Designing a nanobody against a DUF1905 domain-containing protein

This site on a DUF1905 domain-containing protein from Flavobacteriales poses a problem of mixed chemistry. Aromatic rings on strands lie beside glycine-rich loops and charged side chains, so a binder must cover nonpolar surface while accommodating polar groups that would otherwise face water. All structures here are computed, and changes in binding reflect how a prediction model scores each interface, not any measurement.

Target sequence: MNLKKRGSIKYEFTTKMWQSSGKGGWYFVSLPHKLAEEIRKNLKSEEEGWGRLKAKAQIGNSEWETAIWFDSKHETYLLPLKAEIRKKEKLETGKDIQTILWI

Starting nanobody: QVQLQESGGGLVQAGGSLRLSCTTSGFTFDDYEMSWFRQAPGEEREFVGRIAWFIDSTRYADSVKGRFTISRDNAKNTFYLQMNSLKTEDTAVYYCAAAEMDDFDAYWGQGTQVTVSS

Residues are numbered sequentially along each chain, not by an antibody scheme. The nanobody starts with its binding loops, CDR1, CDR2 and CDR3, all touching the target, and its framework meets target G49 and W50.

Design 1. E33R reverses a charge in CDR1, where the glutamate lies against target W50 and W69 and forms a salt bridge with target R52. The substitution is predicted to be harmless, but brings no gain and is not kept. Arginine touches both rings without the salt bridge, suggesting that this charge pair is dispensable.

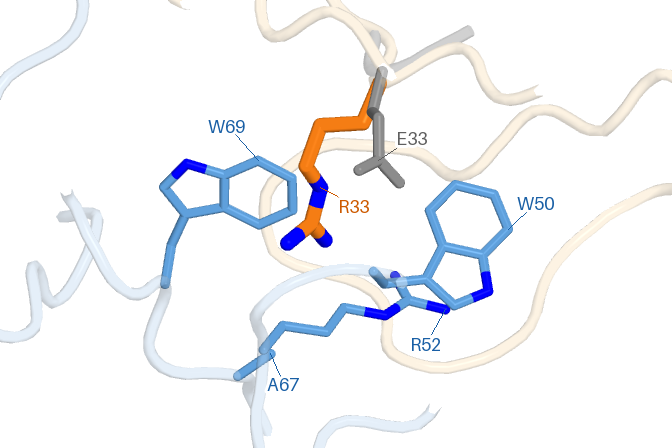
E33R, with the old side chain in gray, the new one in orange, and target W50, R52, A67 and W69 in blue. Here and below, any dashes link polar atoms that lie close in one sampled model; the description keeps to bonds found in a majority of the models.

Design 2. F104D and D105T change CDR3 together. Binder F104 rests on target R52, L53 and K54, with a backbone hydrogen bond to that arginine, which binder D105 only grazes. The pair underperforms the start in silico and is dropped. No reliable pose emerges, so the new contacts are unknown and neither substitution can be singled out.

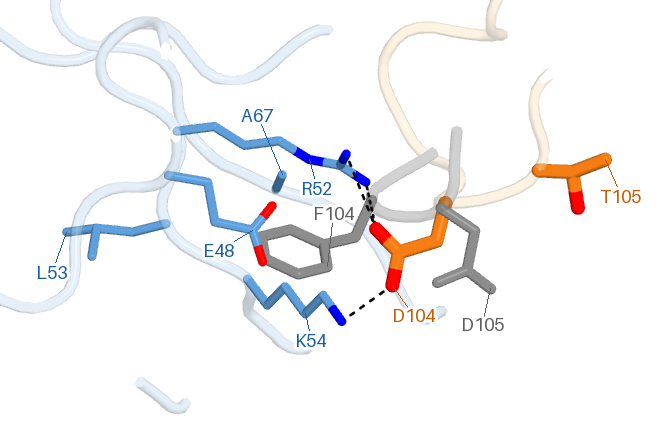
F104D and D105T beside target E48, R52, L53, K54 and A67.

Design 3. S35L enlarges a small CDR1 residue that touches target W50. The modelled interaction gets weaker, and serine stays. The binder cannot be placed with confidence, so crowding of the tryptophan by leucine is only a possible explanation.

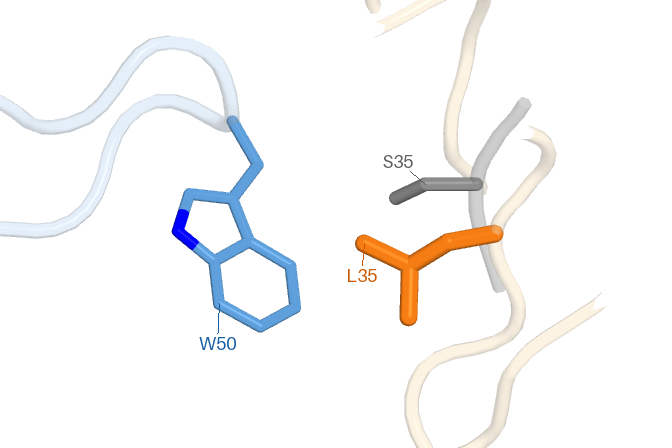
S35L beside target W50.

Design 4. F104W enlarges the CDR3 ring lying on target R52, L53 and K54. By the score it is level with the start, which remains the best design so far. Tryptophan keeps the backbone hydrogen bond and touches target L3 and K54, while binder D102 gains a salt bridge with target K82. Another aromatic ring apparently serves about equally well.

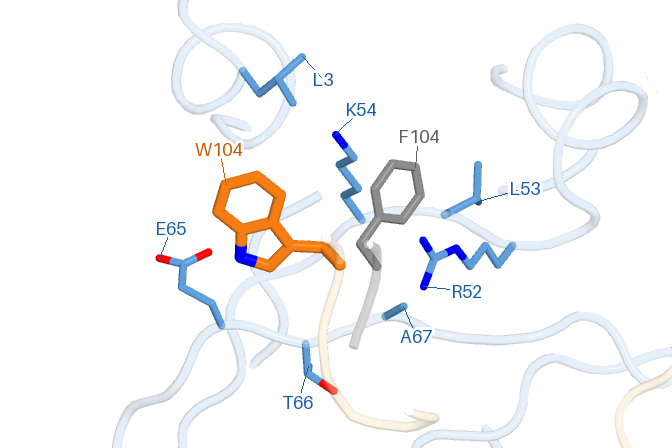
F104W with target residues including L3, R52, L53 and K54.

Design 5. R50K replaces a CDR2 arginine that hydrogen-bonds to the backbone of target W50. The modelled interaction is essentially unchanged, and arginine is retained. Lysine makes the same bond and also leans on that tryptophan, so either positive donor seems adequate.

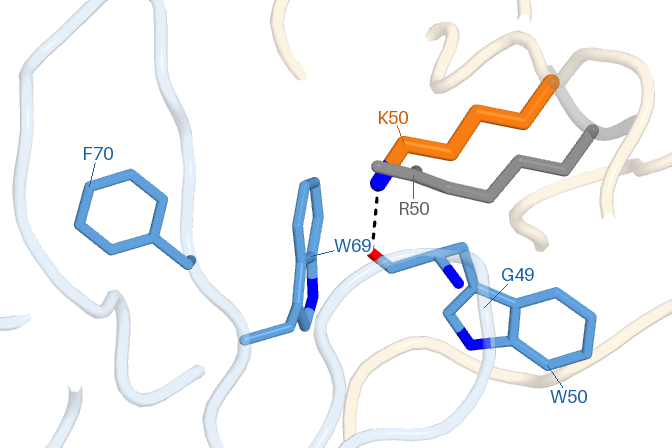
R50K beside target G49, W50, W69 and F70.

Design 6. M101V shortens a CDR3 side chain that sits among target W26, F28, W69 and P80. This design outperforms the start by a wide margin in silico and becomes the best design so far. Valine gives up packing against target W69 but keeps the other contacts, including a backbone hydrogen bond to that residue. The contacts alone do not explain the gain; perhaps a compact, branched side chain steadies the loop better than flexible methionine.

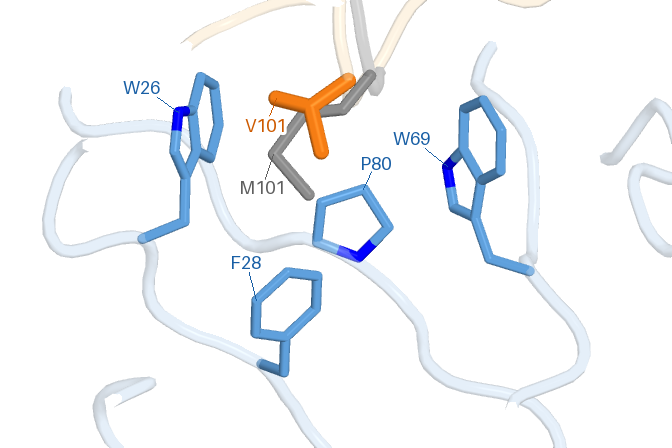
M101V among target W26, F28, W69 and P80.

Design 7. W53L removes a CDR2 ring that lies along target K23, at a point where the two backbones share a hydrogen bond. The design performs about as well in silico as the M101V design and is not adopted. Leucine preserves both interactions, suggesting that they do not need a large ring.

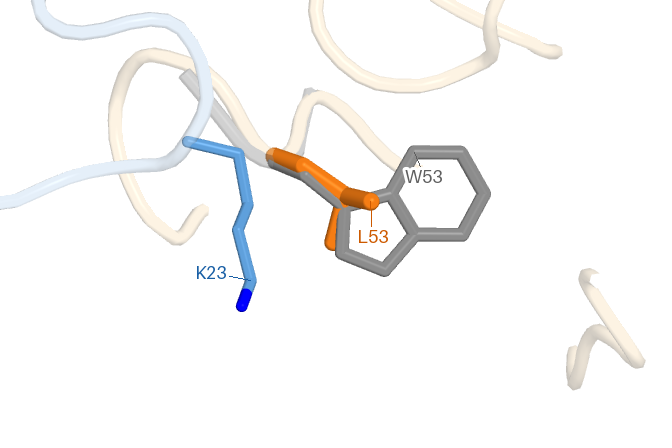
W53L beside target K23.

Design 8. E33R and F104L alter CDR1 and CDR3. In the best design so far, binder E33 touches target W69, while binder F104 spreads over target E48, R52, L53, K54 and A67. The combination is inferior by the score and is set aside. Binder R33 adds packing on target W50 and a hydrogen bond to its backbone. Leucine lies on target K54, E65 and T66, without the backbone bond to target R52. Since E33R alone appears harmless in the starting design, suspicion falls on leucine, though it is not tested separately.

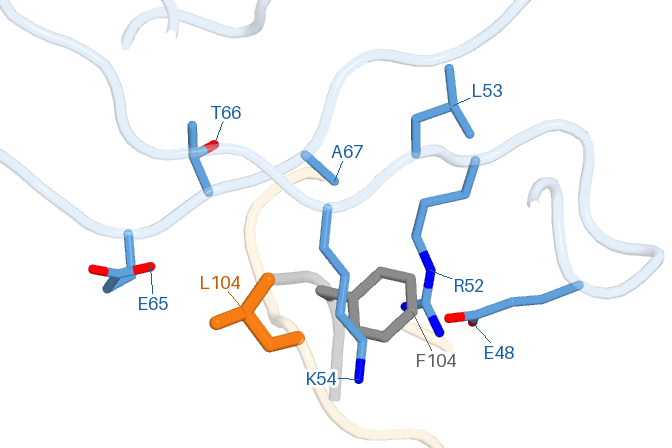
F104L with target residues including R52, K54, E65 and T66.

Design 9. A52R puts a long, charged side chain at a CDR2 position with no consistent target contact. The modelled interaction gets stronger, and A52R is carried forward with M101V. The new arginine lies against target W69 and hydrogen-bonds to the backbone of target W50, G51 and F70. Its guanidinium group can donate to several carbonyl oxygens at once, which probably suits this accessible stretch of backbone.

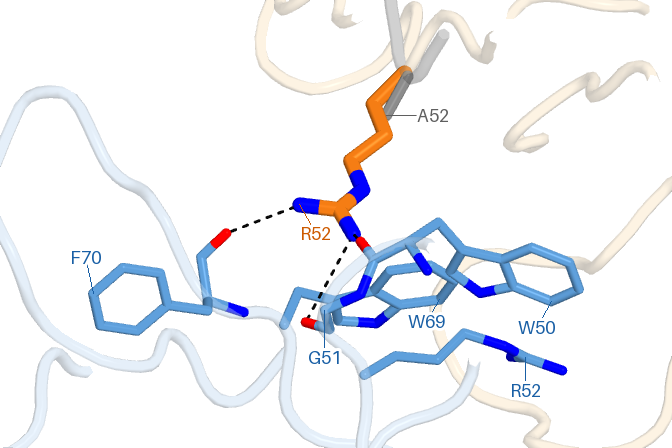
A52R among target W50, G51, R52, W69 and F70.

Design 10. R52I exchanges that binder arginine, with its bonds to the target backbone, for a branched hydrocarbon. The change is predicted to be very harmful, so arginine stays. Isoleucine still touches target W69, but its side chain cannot hydrogen-bond, and neighbouring CDR2 residues lose contacts with target K23, W26 and F28. The arginine may therefore help position the whole loop.

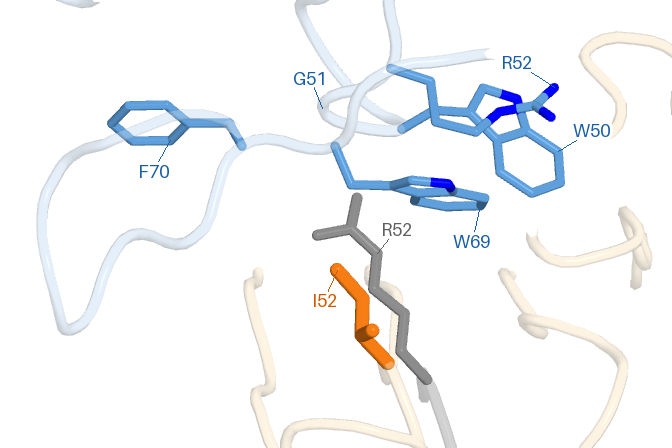
R52I among target W50, G51, R52, W69 and F70.

Design 11. R52E reverses the charge of the same backbone-binding arginine, and F104Y adds a hydroxyl to the binder ring covering target R52, L53 and K54. Together they underperform badly in silico, and neither is kept. Glutamate finds no lasting contact. Tyrosine retains most of the packing but loses target E48 and the backbone bond to target R52. An acid is a plausible mismatch for carbonyl oxygens, but the pairing leaves each substitution's share uncertain.

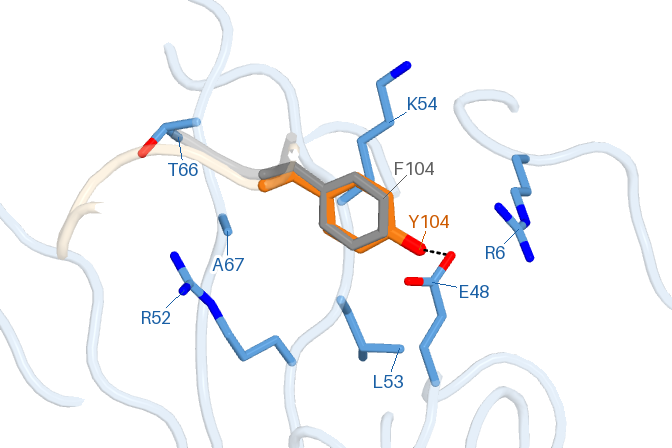
F104Y with target residues including E48, R52, L53, K54 and A67.

Design 12. E33F places a ring in CDR1 where glutamate touches target W69. The modelled interaction gets much weaker, and the substitution is discarded. Phenylalanine contacts target W69, while binder R52 and F54 both lose their packing against it. A rigid ring here may displace its neighbours in a way that flexible, polar side chains need not.

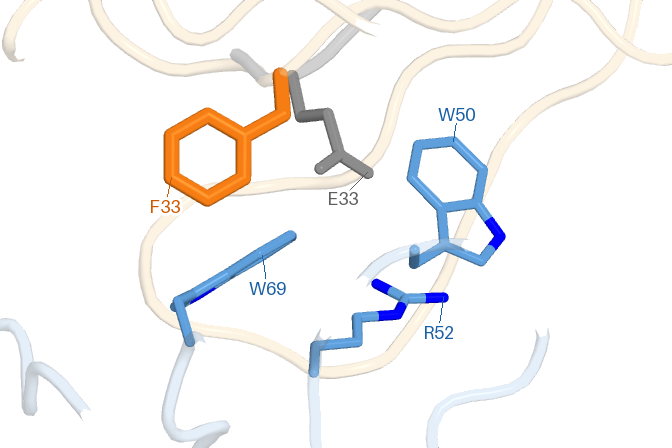
E33F beside target W50, R52 and W69.

Design 13. I55L moves the branch point of a CDR2 side chain resting on target F28 and L78. The result is superior by the score and becomes the best design so far. Leucine has the same partners, and some contacts elsewhere disappear, including the bond from binder R52 to target G51. A better fit in shape is possible, but the contacts do not account for the gain.

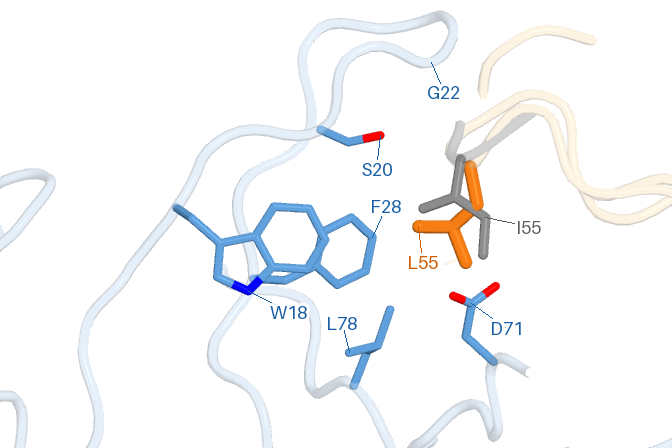
I55L with target residues including W18, F28, D71 and L78.

Design 14. E33Q neutralizes the CDR1 residue touching target W69, and W53Y changes the CDR2 ring alongside target K23. The pair is predicted to be helpful, and both are carried forward. Glutamine adds a hydrogen bond to the backbone of target W50, tyrosine preserves the contacts with target K23, and binder R52 regains its bond to target G51. An amide can donate a hydrogen bond where a carboxylate cannot, which offers a possible reason, but the credit belongs to the pair.

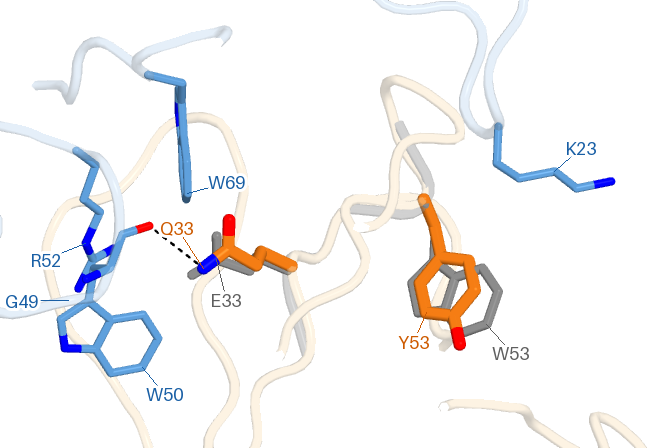
E33Q and W53Y with target K23, G49, W50, R52 and W69.

Design 15. F54I replaces a CDR2 ring set among target W26, F28 and W69. This design is far inferior by the score, and phenylalanine remains. Isoleucine touches the same rings and keeps the backbone hydrogen bond to target S20, while binder V101 loses contact with target F28. A flat aromatic face probably fills this cluster better than a smaller, branched group.

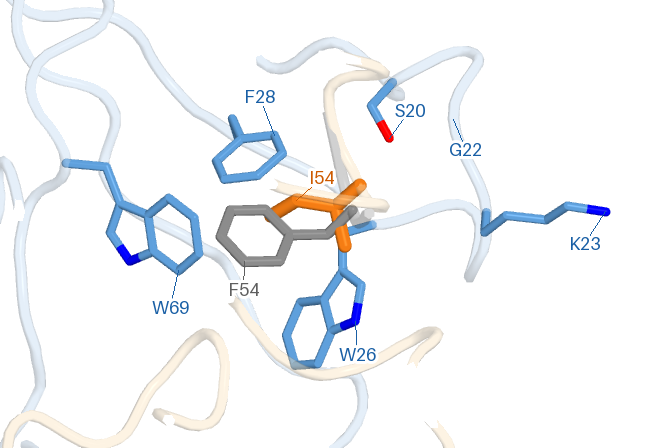
F54I with target residues including S20, W26, F28 and W69.

Design 16. F104D, now on its own, puts an acid in place of the CDR3 ring on target R52, L53 and K54. The modelled interaction weakens, so the ring is retained. Aspartate holds the backbone hydrogen bond but packs only against target K54 and sits near the negative charge of target E65. Lost packing and charge repulsion probably both contribute.

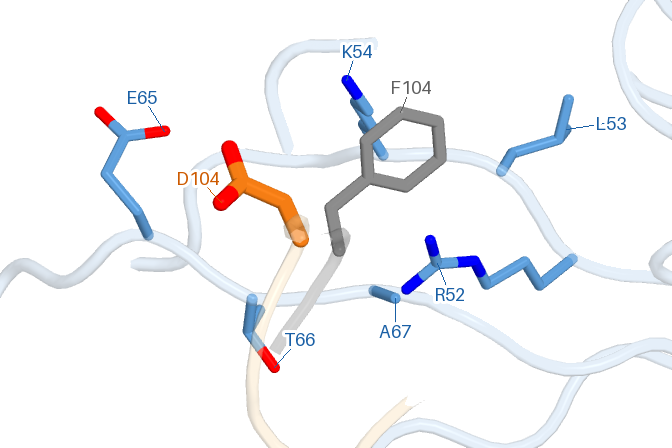
F104D with target residues including R52, L53, K54 and E65.

Design 17. R52F substitutes a ring for the binder arginine that bonds to the backbone of target W50, G51 and F70. It greatly underperforms in silico and is not kept. Like isoleucine, phenylalanine touches target W69 without making those bonds, suggesting that bulk cannot replace hydrogen-bond donors here.

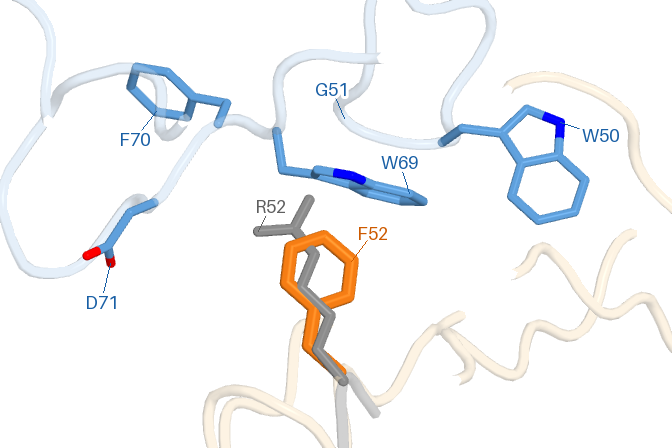
R52F among target W50, G51, W69, F70 and D71.

The best overall is design 14, which carries E33Q, A52R, W53Y, I55L and M101V. Its interface is predicted with confidence, and its modelled interaction is much stronger than that of the start.

Final nanobody: QVQLQESGGGLVQAGGSLRLSCTTSGFTFDDYQMSWFRQAPGEEREFVGRIRYFLDSTRYADSVKGRFTISRDNAKNTFYLQMNSLKTEDTAVYYCAAAEVDDFDAYWGQGTQVTVSS

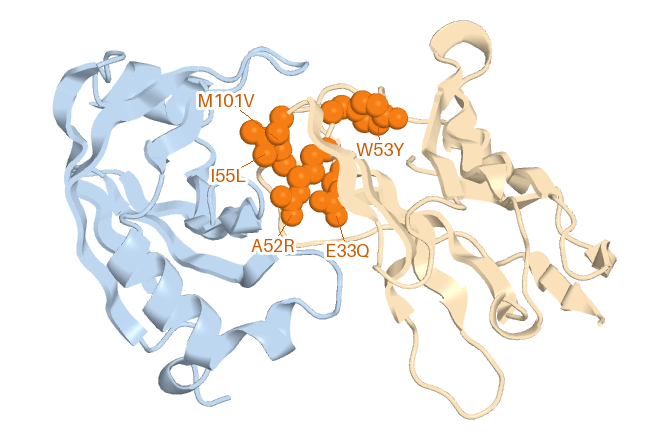
The final complex, with the target in pale blue, the binder in pale orange and side chains that differ from the start as orange spheres.

The predictions favor a binder that fits the target's aromatic cluster and hydrogen-bonds to the nearby backbone. At binder position 52 they favor arginine, which reaches the backbone of target W50, G51 and F70. Around target W26 and F28, they prefer an aromatic ring at binder position 54, compact valine at 101 and leucine at 55. Binder position 104 does best with phenylalanine or tryptophan near target K54. Glutamine at binder position 33 and tyrosine at 53 are favored as a pair, while 53 also tolerates leucine and 50 accepts lysine. In the binder, the predictions argue against nonpolar replacements at 52, phenylalanine at 33, isoleucine at 54, aspartate at 104 and, with less structural support, leucine at 35.